Scientist: The target is a glutaredoxin family protein from a Nitrospinota bacterium: MKKEIELTMYSRPDCHLCDEMEEMVMLVSKKVPVRLLRADISNDAELNKRYGMDIPVLEHNGQCLAKHRAHEKTLLAKLEKLARKEGD

The starting nanobody, numbered sequentially, is: QVQLVESGGGLVRTGGSLRLSCAASGSTSSSYLTKWYRQAPGLQREWIATILSSGQTLYASSVEGRFTGSRENEETVYLYLNNLEPEDTAVYYCEVFILRTGESYWGQGTQVTVSS

Folding the sequences together gives this model.
């Protein structure tokens, strides 16, 4: 299996910004392979309180990469840096 | 104030199983996330699993299908490690993230060693 950078997105099913973030990740993944996982915040009041005004929140290895929206060039640069660490 | 203890590590043969536990002792009156990481000698610590306060679980592809996280009760989460391979040898850490305060607590780590 090809080595992919694994990202978690805190999100809700009915979230337009979350769908847009996923589309951005897929676009950038054409250059840096990624696996995107969705963490659903909708069924827990404390999750919604912590994350609900910030979603989508994109994270890798415990660190936040982006919130709300991702800019293509910025996200790509972060993923390329992560890929160099994995390759070395 | 939360104290966090990992346990359950040990030496097992290839193909063996272990159960790790992450016990957040003391009173936690808030929901929390539990994340599991591992770090092999000379390598970067890597995320391997998340157990959300809702019970949803997420896994890194390197462990998916072999490891299972579950919440036992309000203070304890387990990580079941099955079909262990020598490449799983690492110190395993849990992180508890308290949702109400945004504070993280980390355990000291538990060693898992898988012999061929």
């Amino acid at each position: 299996m090809k080595k992919e950078i694994e990202l978690t997105m805190y999100s809700r099913p009915d979230c337009h910004l979350c769908d847009e973030m996923e589309e951005m990740v897929m676009l950038v993944s054409k250059k840096v392979p990624v696996r995107l996982l969705r963490a659903d915040i909708s069924n827990d009041a404390e999750l919604n309180k912590r994350y609900g005004m910030d979603i989508p929140v994109l994270e890798h290895n415990g660190q936040c990469l982006a919130k709300h929206r991702a800019h293509e060039k910025t996200l790509l640069a972060k993923l390329e840096k992560l890929a160099r660490k994995e390759g070395d | 104030q939360v104290q966090l203890v990992e346990s359950g590590g040990g030496l097992v043969r290839t193909g063996g199983s272990l159960r790790l536990s992450c016990a957040a002792s003391g009173s936690t009156s808030s929901s929390y996330l539990t994340k599991w990481y591992r770090q092999a000698p000379g390598l970067q610590r890597e995320w391997i699993a998340t157990i959300l306060s809702s019970g949803q679980t997420l896994y890194a592809s390197s462990v998916e299908g072999r490891f299972t996280g579950s919440r036992e009760n309000e203070e304890t989460v387990y990580l079941y490690l099955n079909n262990l391979e020598p490449e799983d040898t690492a110190v395993y850490y849990c992180e508890v993230f308290i949702l109400r305060t945004g504070e993280s607590y980390w355990g000291q780590g538990t060693q898992v060693t898988v012999s061929s």

All structures and binding outcomes here are computed predictions, not measurements.

What do the binder changes Ser31Asp and Lys35Met do?

Colleague: Computed binding goes down sharply. Ser31, in CDR1, originally rests against target Glu46, and binder Lys35 forms a salt bridge with target Glu59. The mutant cannot be placed reliably. Adding a negative charge and removing a positive one could each hurt beside these acidic residues.

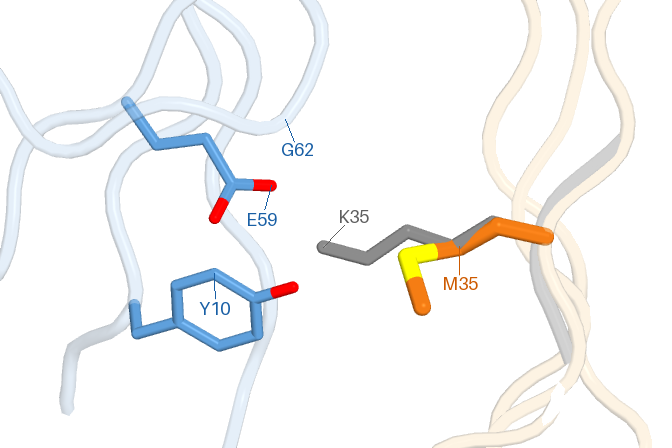
Lys35Met is overlaid on the earlier pose near target Tyr10, Glu59 and Gly62, with the old side chain gray, the new one orange and the target blue. These views use one predicted model apiece and draw its polar contacts as dashes; some don't hold up in repeat predictions, and the text doesn't count them.

Scientist: What about Phe97Val, in CDR3?

Colleague: It is a better predicted binder and becomes the current lead. Phe97 lies against target Arg50, whereas the smaller valine has no lasting contact. Binder Leu99 and Arg100 also lose their backbone hydrogen bonds to that arginine, so the contacts don't explain the gain.

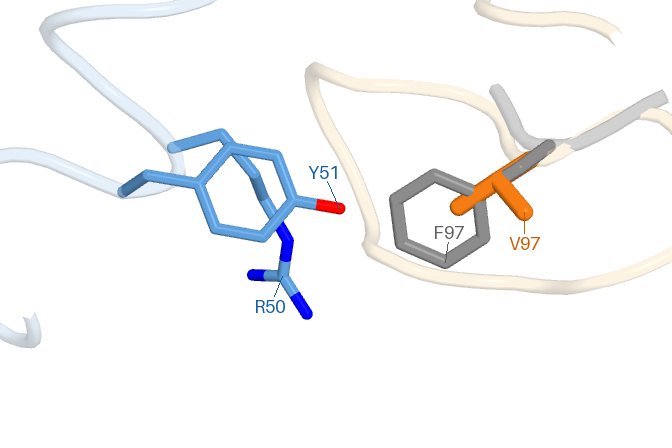
Phe97Val is shown with target Arg50 and Tyr51.

Scientist: And Val97Ile at the same position?

Colleague: That is predicted to be tolerated, with binding about unchanged. Neither side chain engages the target consistently, so the extra carbon seems to add little. Val97 stays.

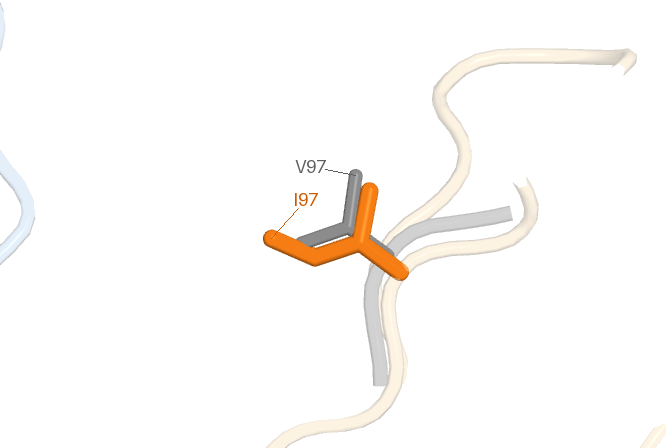
Val97Ile is shown, with no target residue near enough to draw.

Scientist: How do Leu52Lys and Ser54Thr fare in CDR2?

Colleague: They bring a large predicted loss. Leu52 sits against target Ala39 and Leu47, while binder Ser54 only grazes target Asp40, Asp44 and Leu47. No dependable binding arrangement emerges afterward. A charge on that hydrophobic patch is the likelier cause, though the two effects aren't separated.

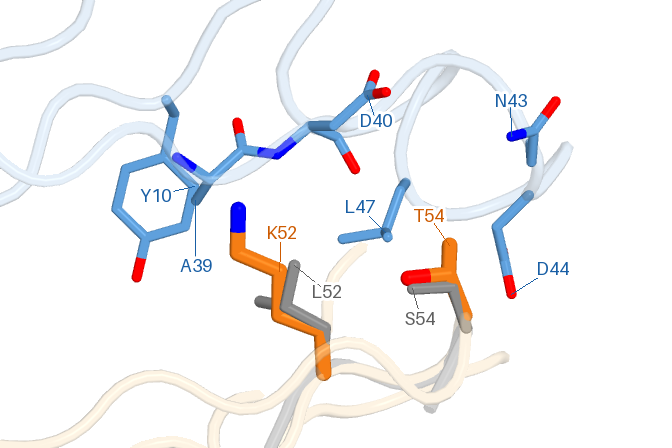
Leu52Lys and Ser54Thr are overlaid on the earlier pose near target Ala39, Asp40, Asp44 and Leu47.

Scientist: Suppose Ser54Thr comes with Leu33Arg, in CDR1?

Colleague: The mutant is a far poorer predicted binder, and its placement is uncertain. In the current lead, Leu33 leans on target Tyr51, and binder Ser54 makes only glancing contact. A long, charged arginine may fit badly where leucine meets the ring, but threonine could contribute too.

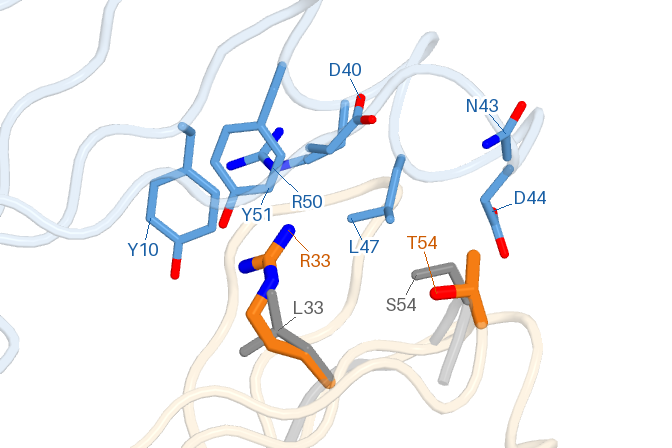
Leu33Arg and Ser54Thr are overlaid on the earlier pose near target Tyr10, Asp44, Leu47 and Tyr51.

Scientist: What happens with Tyr59Trp in CDR2 and Ile98Val in CDR3?

Colleague: Computed binding goes up, and both join Val97 in the current lead. Trp59 keeps tyrosine's backbone hydrogen bond to target Arg35, and binder position 98 has no persistent contact either way. Elsewhere, binder Leu33 gains contact with target Tyr10, binder Ser54 meets target Asn43, and binder Leu99 recovers its backbone hydrogen bond to target Arg50. The benefit may come indirectly from how the loops settle, and neither change can take sole credit.

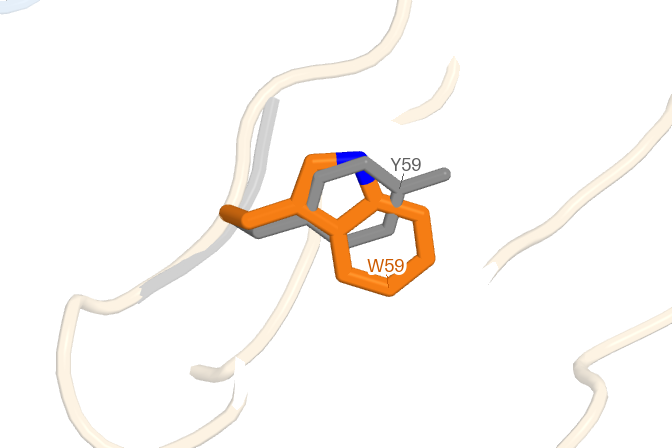
Tyr59Trp is shown, with no target residue close enough to include.

Scientist: What does Ser53Gly do in CDR2?

Colleague: It is predicted to impair binding severely. Ser53 hydrogen-bonds to target Asp44, which glycine, lacking a hydroxyl, hardly reaches. Binder Ser30 and Ser31 also lose hydrogen bonds to target Glu46, and binder Leu33 leaves target Tyr51. This serine may help hold neighboring CDR1 in position.

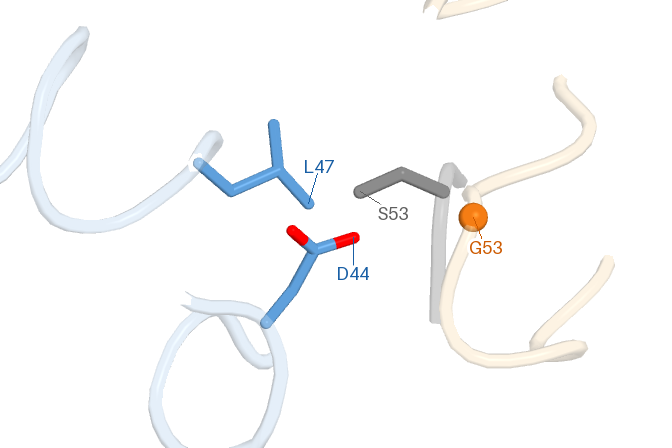
Ser53Gly is shown with target Asp44 and Leu47.

Scientist: How about Ser31Gly with Leu33Ile?

Colleague: That is a large predicted loss. Gly31 gives up serine's packing and backbone hydrogen bond with target Glu46. Binder Ile33 still touches target Tyr51 but trades Tyr10 for Leu47. Binder Ser54 shifts from target Asn43 to Asp44, while binder Ser30 and Leu99 lose their hydrogen bonds to the target. Flexible glycine or differently branched isoleucine may unsettle CDR1.

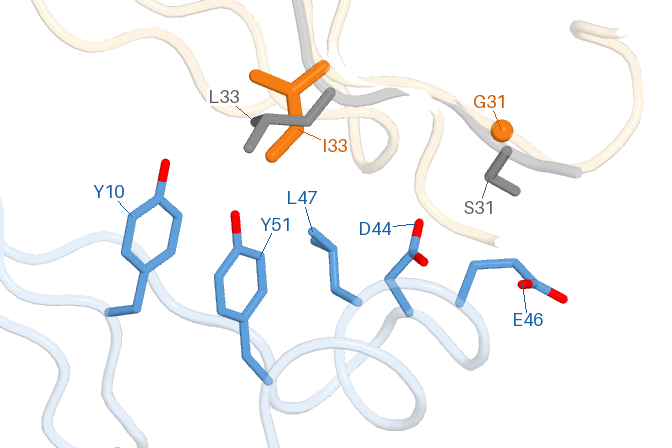
Leu33Ile and Ser31Gly are shown with target Tyr10, Glu46, Leu47 and Tyr51.

Scientist: And Gly102Trp, in CDR3?

Colleague: It is predicted to be highly damaging. Gly102 only brushes target Arg50. Tryptophan reaches target Tyr51, and binder Ser31 gains a hydrogen bond to target Asp44, but binder Ser30 and Ser31 lose their hold on target Glu46. The bulky ring may win its contact by displacing CDR1.

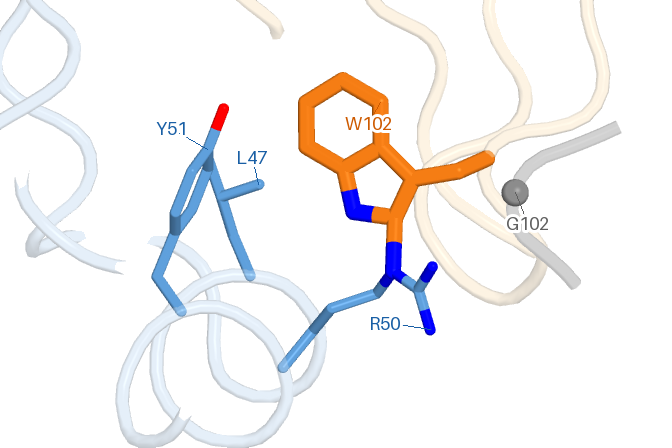
Gly102Trp is shown with target Leu47, Arg50 and Tyr51.

Scientist: What comes of Leu52Pro?

Colleague: Computed binding goes down steeply. Leucine covers target Ala39 and Leu47, whereas the proline mutant has no trustworthy docked position. Proline is shorter and restricts the backbone, so it may both uncover that patch and distort CDR2.

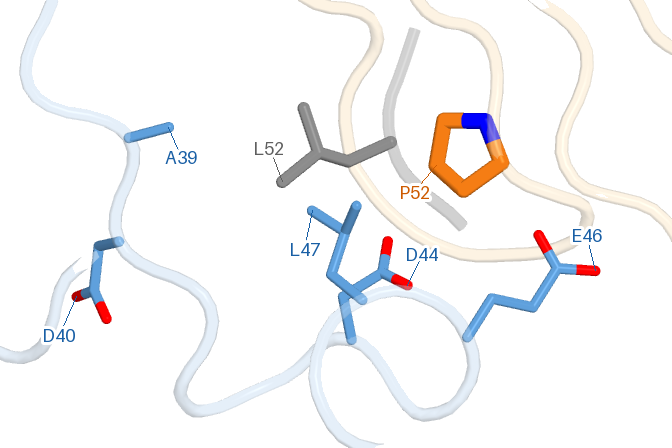
Leu52Pro is shown with target Ala39, Asp44 and Leu47.

Scientist: What if Ser29Arg, in CDR1, accompanies Ser53Gly?

Colleague: The pair makes a much poorer predicted binder, with no clear binding mode. In the current lead, Ser29 skims target Glu46 and binder Ser53 hydrogen-bonds to target Asp44. Ser53Gly is already damaging alone, and a positive charge near the glutamate doesn't rescue it.

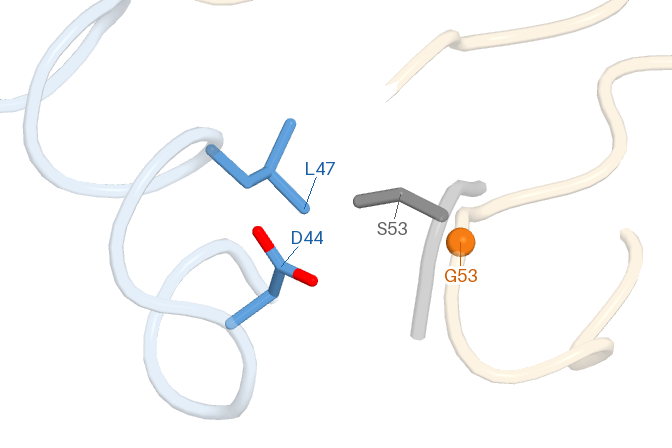
Ser53Gly is overlaid on the earlier pose near target Asp44 and Leu47.

Scientist: How does Ser53Val fare?

Colleague: It is predicted to impair binding greatly. Valine cannot make serine's hydrogen bond to target Asp44 and finds no stable contact. Binder Lys35 gains a hydrogen bond to target Tyr10, but binder Ser30 and Ser31 release target Glu46. With both glycine and valine faring badly, the hydroxyl looks important.

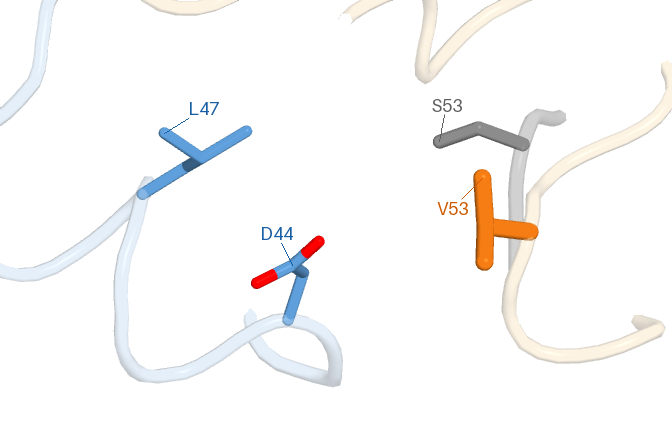
Ser53Val is shown with target Asp44 and Leu47.

Scientist: What about Ser31Arg with Lys35His?

Colleague: The predicted loss is large, and the mutant's orientation is unresolved. Ser31 fits against target Glu46 with a backbone hydrogen bond, and arginine may be too big there despite its complementary charge. Histidine, shorter than lysine and mostly neutral, probably cannot sustain the salt bridge to target Glu59. Either could be responsible.

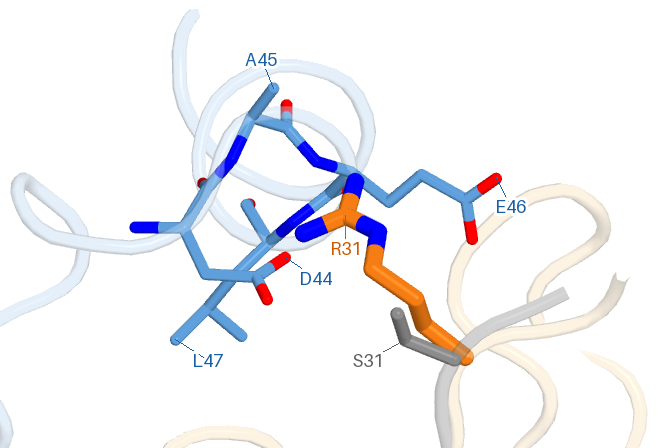
Ser31Arg is overlaid on the earlier pose near target Asp44, Ala45, Glu46 and Leu47.

Scientist: And Leu33Met with Leu99Gly?

Colleague: Together they are predicted to be very damaging. Met33 keeps target Tyr10 and Tyr51 and adds Leu47. In CDR3, however, Leu99 nestles against target Glu46, Leu47 and Arg50, which glycine scarcely touches, and its backbone hydrogen bond disappears. Binder Leu52 and Ser54 lose packing too, though Ser31 and Lys35 gain hydrogen bonds. Losing Leu99's bulk is a plausible cause, but it isn't isolated.

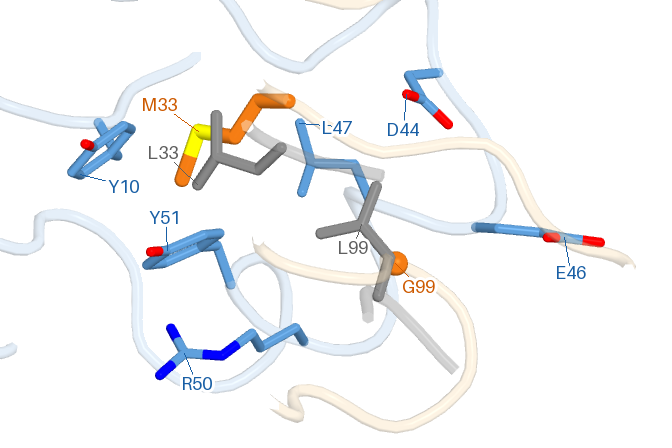
Leu99Gly and Leu33Met are shown with target Tyr10, Glu46, Leu47, Arg50 and Tyr51.

Scientist: What do Ser30Arg and Gly102Leu do?

Colleague: They send computed binding far down. In CDR1, Ser30's hydrogen bond to target Glu46 goes, and arginine finds no regular partner. Binder Leu102 reaches target Tyr51, where glycine only grazes Arg50. Meanwhile, binder Ser31 loses its backbone hydrogen bond, and binder Leu33 and Leu52 part from target Tyr51 and Leu47, respectively. As with tryptophan, bulk at 102 may disturb the fit, though Arg30 could also matter.

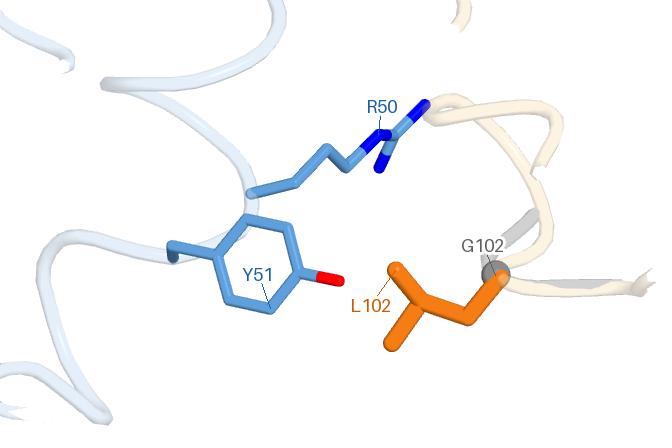
Gly102Leu is shown with target Arg50 and Tyr51.

Scientist: How about Leu58Asp, in CDR2?

Colleague: It is a far poorer predicted binder. Leu58 lies along a target strand at Leu37, Arg38 and Ala39, and with aspartate no convincing complex emerges. Burying a short, charged side chain on that largely nonpolar surface is probably costly.

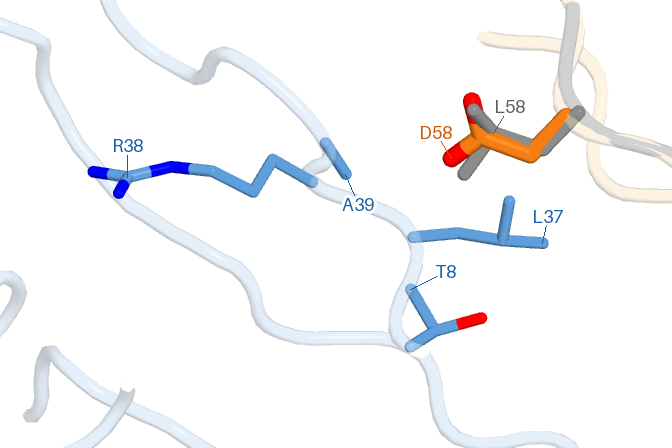
Leu58Asp is overlaid on the earlier pose near target Thr8, Leu37, Arg38 and Ala39.

Scientist: Which design is best overall?

Colleague: The one carrying Tyr59Trp, Phe97Val and Ile98Val, a far better predicted binder than the start, with a confidently modelled interface: QVQLVESGGGLVRTGGSLRLSCAASGSTSSSYLTKWYRQAPGLQREWIATILSSGQTLWASSVEGRFTGSRENEETVYLYLNNLEPEDTAVYYCEVVVLRTGESYWGQGTQVTVSS

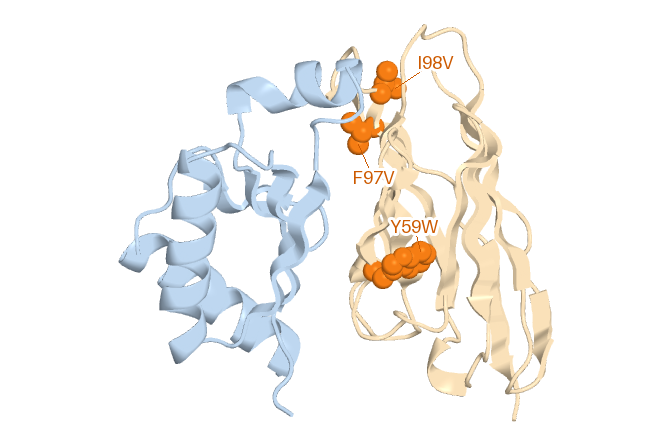
The final complex shows the target in pale blue, the binder in pale orange and the changed side chains as orange spheres.

Scientist: What does this target want from a binder?

Colleague: The predictions favor hydrophobic packing bordered by well-placed polar groups. Binder leucines supply much of the packing: Leu33 on target Tyr10 and Tyr51, Leu52 on target Ala39 and Leu47, Leu58 along the target strand, and Leu99 against the helix bearing target Arg50. Small serines at binder positions 30, 31 and 53 suit target Glu46 and Asp44, with the clearest evidence for Ser53, while binder Lys35 pairs with target Glu59.

Binder Trp47, Gln56, Ser61 and Glu64 also contact the target, but no mutant probes them. The predictions prefer valine or isoleucine over phenylalanine at binder position 97, and favor Trp59 with Val98 as a pair.

They argue against proline at 52, aspartate at 58, bulk at 102 and losing the hydroxyl at 53. Paired changes also caution against charges at 33 or 52, arginines in place of the CDR1 serines, and giving up Lys35 or Leu99.